# Fitting a helical minibinder to a plant aldolase

The starting design is an 88-residue minibinder that rests its first two helices on 4-hydroxy-4-methyl-2-oxoglutarate aldolase from land plants. Every structure and binding effect described here is computed, and none was measured in a laboratory.

Target: MSLLTCDVCDAHEEQLTSGDLQVLTPGTLQAFGQKRIFSGRVVTVKVFEDNVLVRSTLEEPGNGRILVVEGGGSLRTALVGGNVAKLAETNGWAGLVIFGCVRDVDEINECAVGVRALAPCPVKSKKNGVGEKNVVVTFLGATIRPGDFCWVDNDGILVSTSVAPSNL

Starting design: SPSWRRLRERALRMLREVERAARGSEGSEEEAEDFRFALRVAFNLAEKGRRELRAEDLDEEERREEEREFERLLERIRRMAERLERSQ

Backbone model:
């Protein structure tokens, strides 16, 4: 069951104050895909205008996890298109949170995944295979670690290391 | 509808969702952890609502009646959490 971000926030006022529960800067990411409410453990990638690591990560079994892509905020190329979104759906990812752009929006919107991204961009990214996986990333006022828990809905995006269902 | 009443309704809705989902579950550890977290959220929302109720300017009789509703909700949440622990 996916909890609402307002409920998580209202239930964790102290953790919001301490920074243990983090809110990504509101109003910055647009919604794509069919799922508007999703949550899960985080896998991180850090890339710049190159989507090979994004695709290869989504080729793994998702197990209801969220891929967080720190793409540098580039508006010049898209890191995720229709084929990559379909891959995420097929492999059981809950969704994607992308500090960067997407393309093939109509195709993405046919997929049963949640996608948050800065904007559409029709230009493909490079295929050089450059980037880092499973690293700490920082964007939109949050520091996001592999294994953190993330909640996404129409009101926003939350991330926390400590405020989460236990894992393991 | 006042904020404290809405908090109680949100907590109750969450509890009911856990109760329904738990009946249909095989009781995997991962599911149980998700349910326990949801119950913790429900408990915290109910406690927040009870604190807001106590700060509200209400008739003492009305306050007592509404506080009793919170007490029943919190006890129901505790019982559900105990059931989840026993099934582990």
């Amino acid at each position: 069951m996916s909890l609402l971000t307002c409920d998580v926030c209202d239930a964790h006022e102290e953790q919001l104050t301490s920074g243990d529960l983090q809110v990504l800067t509101p109003g910055t990411l647009q919604a794509f895909g069919q799922k508007r409410i999703f949550s899960g453990r985080v896998v991180t990638v850090k890339v710049f205008e190159d989507n090979v690591l994004v695709r290869s990560t989504l080729e793994e079994p998702g197990n209801g996890r969220i891929l967080v892509v720190e793409g540098g905020g580039s508006l010049r190329t898209a890191l995720v298109g229709g084929n990559v979104a379909k891959l995420a759906e097929t492999n059981g990812w809950a969704g994607l949170v992308i500090f960067g752009c997407v393309r093939d929006v109509d195709e993405i919107n046919e997929c049963a995944v949640g996608v948050r991204a800065l904007a559409p961009c029709p230009v493909k990214s490079k295929k050089n295979g450059v980037g880092e996986k499973n690293v700490v990333v920082t964007f939109l006022g949050a520091t996001i670690r592999p294994g953190d828990f993330c909640w996404v809905d129409n009101d926003g995006i939350l991330v926390s290391t400590s405020v989460a269902p236990s894992n393991l | 509808s006042p904020s404290w009443r809405r908090l109680r309704e949100r907590a109750l809705r969450m509890l009911r969702e856990v109760e329904r989902a738990a009946r249909g579950s095989e009781g995997s550890e991962e599911e149980a952890e998700d349910f326990r977290f949801a119950l913790r959220v429900a408990f915290n929302l109910a406690e927040k609502g009870r604190r807001e109720l106590r700060a509200e300017d209400l008739d003492e009789e009305e306050r007592r009646e509404e506080e009793r509703e919170f007490e029943r909700l919190l006890e129901r949440i505790r019982r559900m959490a105990e059931r989840l622990e026993r099934s582990q």

Binder helix 1 runs past the target's N-terminus, with R10 forming salt bridges to target D7 and D10. Helix 2 lies along the target helix bearing A11 and sets F37 among target L3, H12, W151 and V163. Each mutant is built on, and compared with, the running best, initially this design. Changes always name binder residues.

## Along the target's N-terminal helix

Do E17G, V41M and N44I make a better or a worse binder? E17 touches target M1, V41 sits against target L3, D7 and A11, and N44 hydrogen-bonds to the backbone of that alanine.

A far worse one, by prediction. G17 only grazes target M1, and I44 cannot form the hydrogen bond. M41 reaches further, to target V8 and H12, which may mean crowding. Any of the three could be responsible.

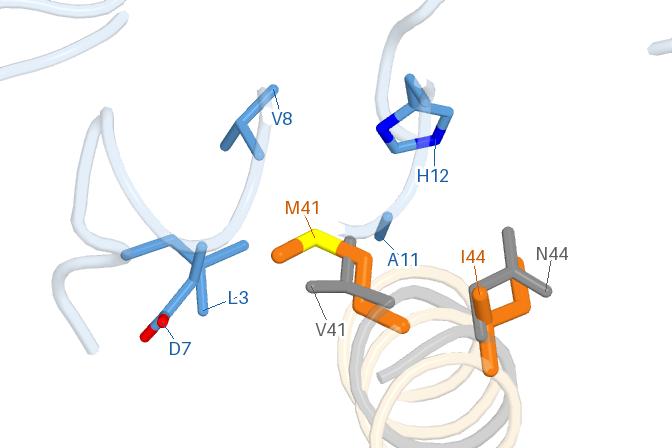
V41M and N44I beside target L3, D7, V8, A11 and H12, with old side chains gray, new ones orange and target residues blue. Here and below, any dashes link polar atoms that lie close in one sampled model; only those that persist from model to model count as bonds in the text.

What do R10W, E17M, F37Y and N44V do to affinity? They replace the arginine paired with the target's aspartates, the glutamate on target M1, the pocket phenylalanine and the backbone-binding asparagine.

They sharply reduce predicted affinity. The binder settles elsewhere, with W10 near target K86 and E107, and Y37 against target R55, E59, V84 and L87. Altering several anchors at once probably leaves too little to specify the original site.

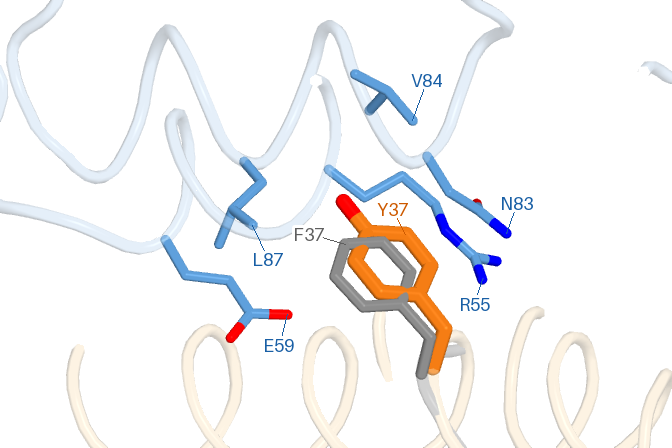
F37Y with target R55, E59, V84 and L87, the old binder overlaid on the mutant's pose.

Do M14Y, D34F, F37L and L45F weaken binding? M14 lies on target L3 and D7, D34 grazes target P165, F37 fills its pocket, and L45 covers target D7, D10 and A11.

Yes, the mutant is predicted to be weaker. Y14 adds hydrogen bonds, F34 reaches the target's N-terminus and F45 keeps the same neighbors. L37, however, meets only target F149, so the vacated pocket is a plausible cause.

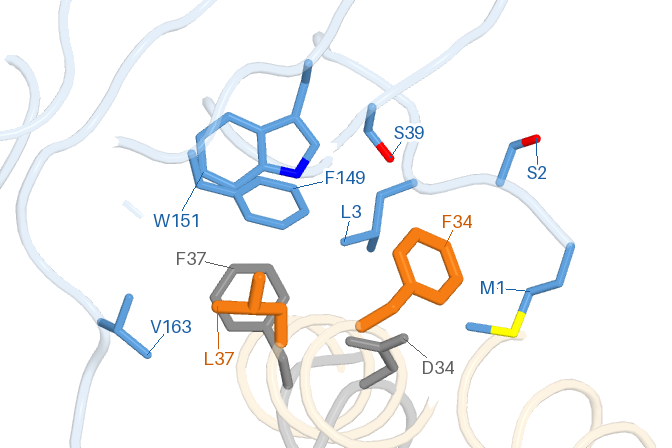
F37L and D34F with target M1, L3, F149, W151 and V163.

Is binding preserved with R10E, E33R and L45I? R10 pairs with target D7 and D10, E33 touches target S166, and L45 lies on the target helix.

No, predicted binding falls steeply, and no reliable placement emerges. A glutamate facing two aspartates should be repelled, though the other changes may contribute.

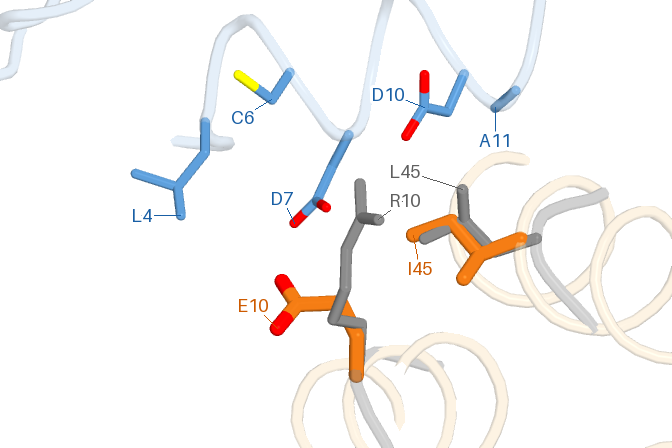
R10E and L45I near target D7, D10 and A11, with the mutant overlaid on the earlier pose.

## From the helix to the strands

Is the binder better or worse with M14I, E30D, D34M and L39A? M14 contacts target L3 and D7, D34 skims target P165, and E30 and L39 have no lasting partners.

It is predicted to be better and becomes the running best. I14 keeps the same neighbors, while D30 and A39 stay clear of the target. M34 rests on target F149 and P165, a nonpolar surface that probably suits methionine more than aspartate, although its share of the gain is not isolated.

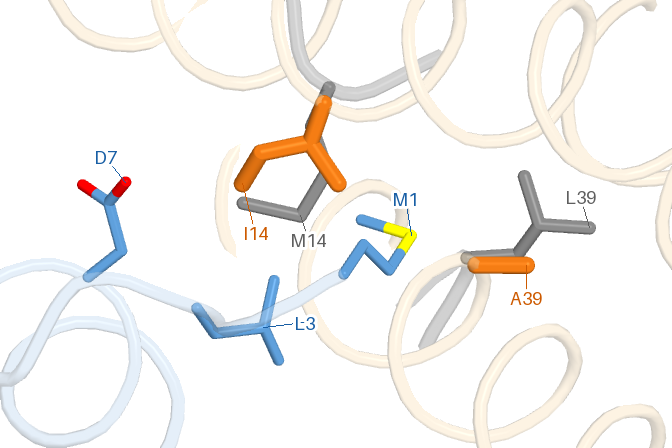
M14I and L39A, with target M1, L3 and D7.

How do V18I, E33N, M34A and L45H affect affinity? V18 touches target M1, E33 now pairs with target R41, M34 covers target F149 and P165, and L45 sits over target A11.

Computed affinity drops greatly. I18 keeps its contact, but N33 trades the salt bridge for a backbone hydrogen bond to target S166, and A34 hardly reaches the target. H45 puts a polar ring in leucine's place. Lost nonpolar packing may explain much of the decline.

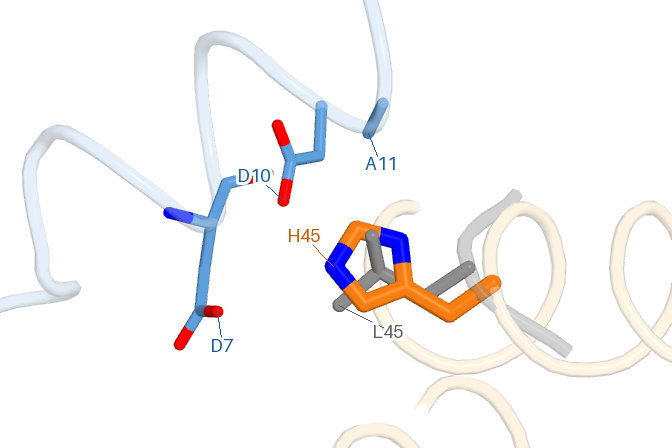
L45H beside target D7, D10 and A11.

Would M34R, A38R, N44Q and K48P give a weaker binder? M34 lies on target F149, A38 on target M1 and L3, N44 bonds to the backbone of target A11, and K48 pairs with target E13.

Yes, a much weaker one is predicted, with no dependable pose. The arginines bring bulk and charge to nonpolar surfaces, and proline may disrupt helix 2.

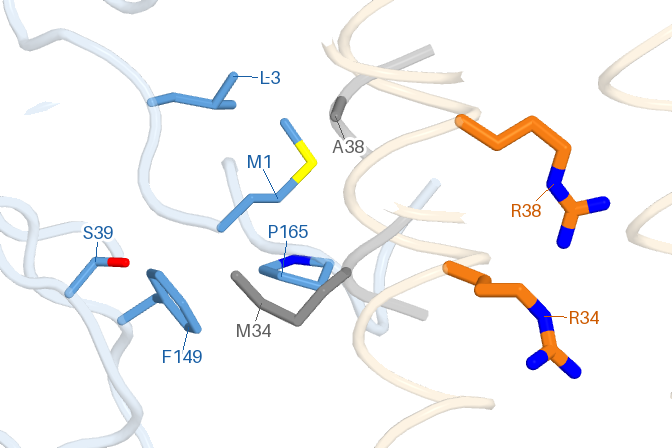
M34R and A38R near target M1, L3, F149 and P165, with the mutant overlaid on the earlier pose.

## Facing target D7 and L3

Does binding survive R10E alone? The arginine bridges target D7 and D10.

Predicted binding is reduced. E10 remains against target D7, placing like charges together where opposite ones had paired. This single change supports the value of positive charge here.

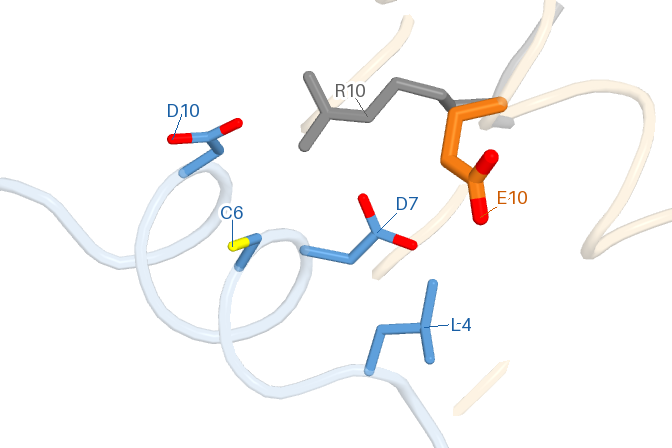
R10E with target L4, C6, D7 and D10.

Does I14Y make the binder better or worse? I14 nestles against target L3 and D7.

Neither; the prediction is comparable, and I14 stays. Y14 retains both contacts and hydrogen-bonds to target D7 and the backbone of target L4. Those bonds may merely replace bonds to water.

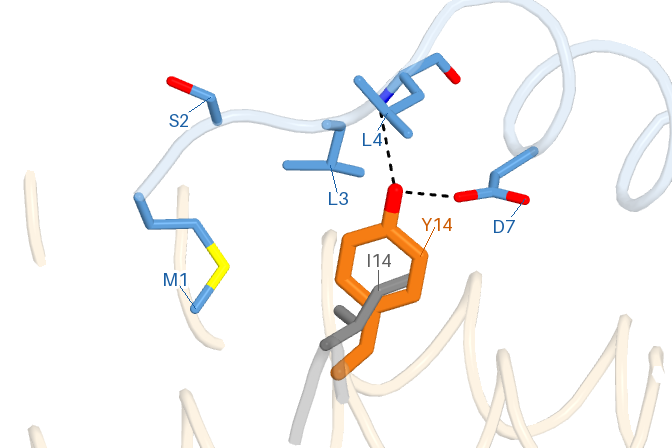
I14Y with target M1, L3, L4 and D7.

What does I14L, at that same spot over target L3 and D7, do to affinity?

It leaves predicted affinity about the same and is not kept. L14 touches only target L3. Covering that leucine, as every residue tried here does, appears sufficient.

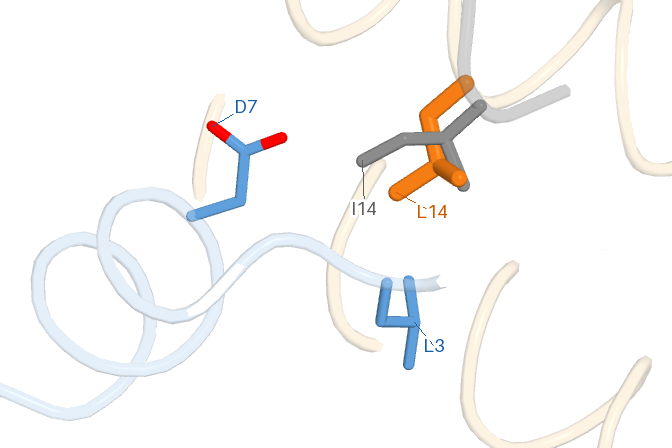
I14L beside target L3 and D7.

## Around the target's C-terminal loop

Does R40L weaken the binder? R40 leans on target L168.

Not weaker, just equivalent in the prediction, so R40 stays. L40 makes no lasting contact, suggesting that the arginine contributes little in this design.

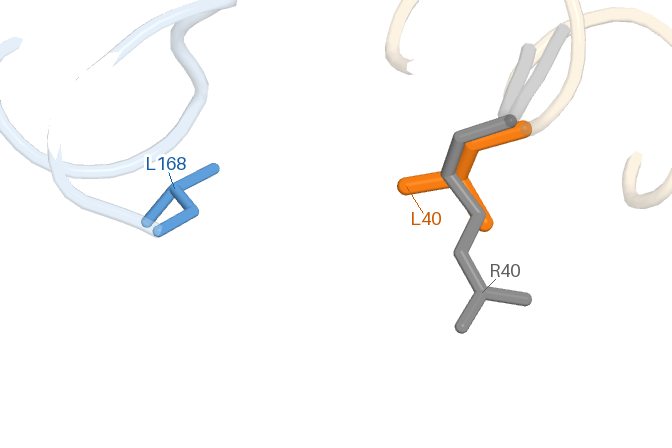
R40L near target L168.

Is binding preserved in the E33L mutant? E33 forms a salt bridge with target R41 and touches target S166.

Preserved and improved, as modelled, making this the running best. L33 settles on target F149 and P165, while binder M34 gains target W151 and binder R40 hydrogen-bonds to target S166. Covering nonpolar surface seems worth more than the salt bridge.

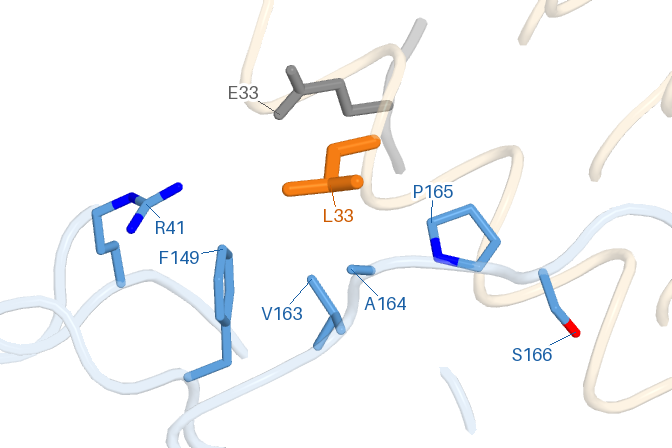
E33L with target R41, F149, V163, P165 and S166.

## Across the middle and edges of the site

Do R40A, V41Y and E85S yield a better or a worse binder? R40 now bonds to target S166 and N167, V41 sits against target D7, V8 and A11, and E85 on helix 3 brushes target N167.

A far worse one is predicted, without a trustworthy pose. Tyrosine may be too large for valine's space, echoing the mutant containing V41M, but R40's hydrogen bonds are also removed.

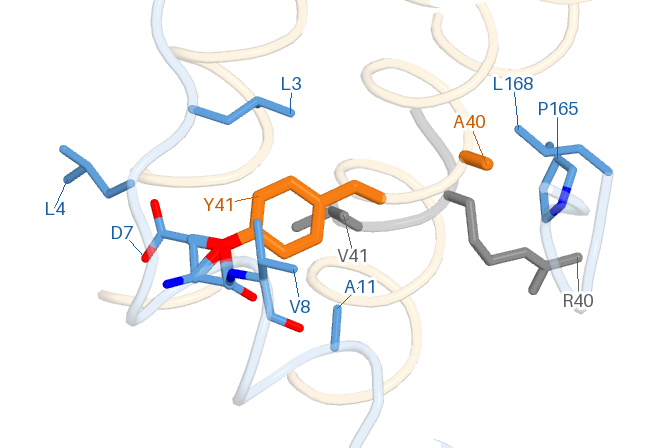
V41Y and R40A with target D7, V8, A11, P165 and L168.

What happens to affinity with A32I, V41T and E85A? A32 has no steady partner, V41 faces target D7, V8 and A11, and E85 skims target N167.

Predicted affinity rises, and all three changes enter the running best. T41 fits against target L3, D7 and A11 and hydrogen-bonds to target H12. Adding a hydroxyl at valine's size is the likeliest benefit, though I32 and A85, both clear of the target, could act indirectly.

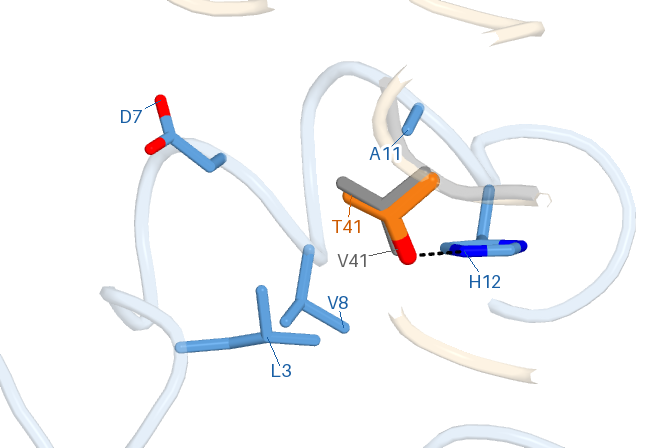
V41T with target L3, D7, V8, A11 and H12.

Is the mutant with I14M, A21Y, R36K and R40M weaker? I14 covers target L3 and D7, A21 grazes target M1, R36 rests on target P165, and R40 bonds to target S166.

Yes, it is computed to be weaker. M14 and K36 keep their neighbors, Y21 finds none, and M40 exchanges the hydrogen bond for packing on target H12, P165 and L168. Since the earlier R40L was neutral, these contacts give no clear explanation.

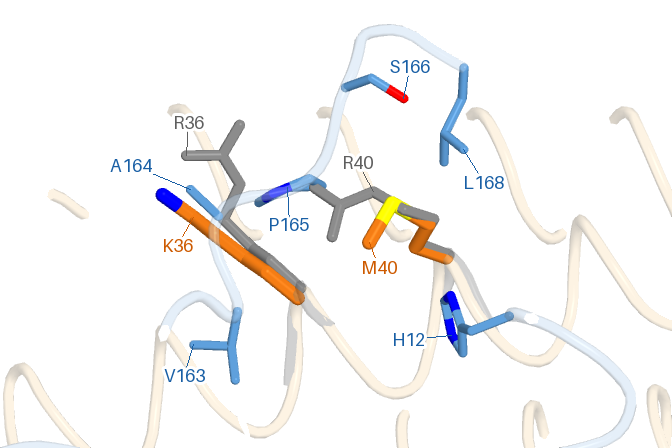
R40M and R36K with target H12, P165, S166 and L168.

Does binding hold with R13G, M34A, N44Q and R78Y? R13 now pairs with target D7, M34 covers target F149 and W151, N44 bonds to the backbone of target A11, and R78 touches target L168.

No, predicted binding declines. Y78 keeps its contact, but G13 loses the salt bridge, A34 no longer reaches target W151, and Q44 loses the hydrogen bond. These losses probably add up.

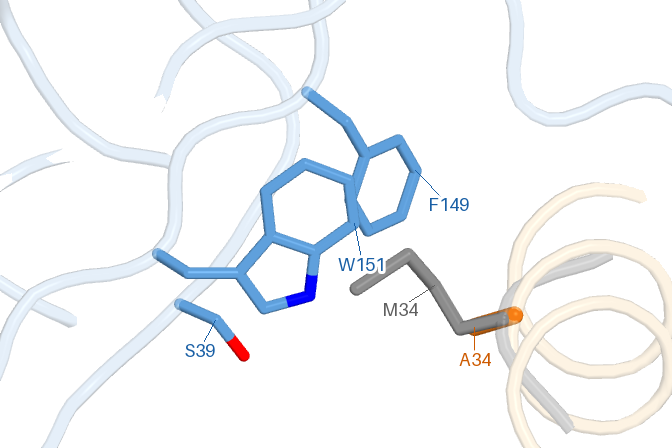
M34A with target S39, F149 and W151.

Do R10Q, R13Y and K48E improve or worsen the binder? The arginines pair with target D7, R10 also with target D10, and K48 with target E13.

They make it far worse in the prediction. Q10 manages a hydrogen bond to target D7, while Y13 and E48 lose contact. Stripping positive charge from opposite this acidic helix is the likely cause.

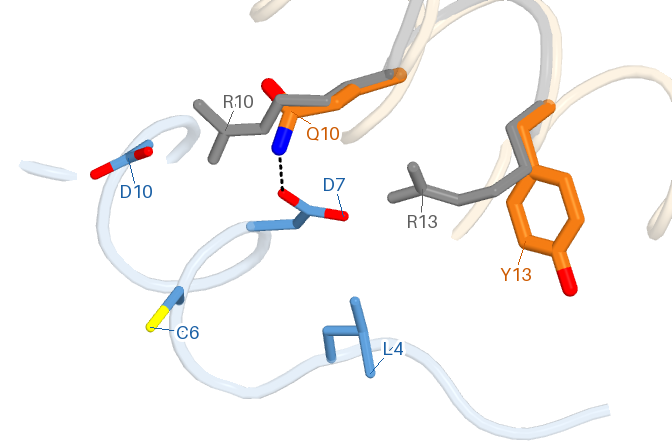
R10Q and R13Y with target L4, C6, D7 and D10.

What does L45G do to affinity? L45 lies across target D7, D10 and A11.

It greatly reduces predicted affinity, and no convincing pose remains. Glycine removes the packing side chain and also favors helices poorly, so both the contact and helix 2 may suffer.

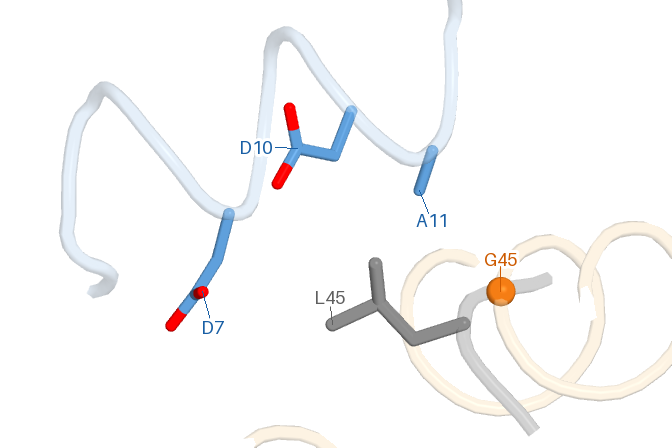
L45G beside target D7, D10 and A11.

## What this target wants

The best design overall carries M14I, E30D, A32I, E33L, D34M, L39A, V41T and E85A. It is predicted to bind far better than the start, with a confidently modelled interface.

Final design: SPSWRRLRERALRILREVERAARGSEGSEDEILMFRFAARTAFNLAEKGRRELRAEDLDEEERREEEREFERLLERIRRMAERLARSQ

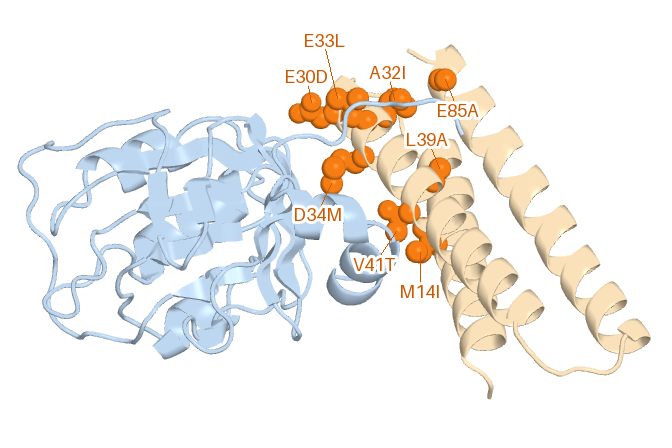
The final complex, with the target pale blue, the binder pale orange and side chains that differ from the start as orange spheres.

The predictions favor positive charge at binder positions 10, 13 and 48, opposite target D7, D10 and E13, with leucine at 45 covering the same helix. They also favor nonpolar side chains at 33 and 34, over target P165, F149 and W151. Position 14 accepts varied side chains that cover target L3.

Evidence from combined changes points to phenylalanine at 37 for the pocket by target W151, a small residue at 38, threonine at 41 for target H12, and asparagine at 44 for the backbone of target A11.

The predictions argue against negative charge at 10 and glycine at 45 and, less directly, against bulk at 38 or 41 and shortening M34. Extra hydrogen bonds alone, as with Y14, need not improve predicted binding.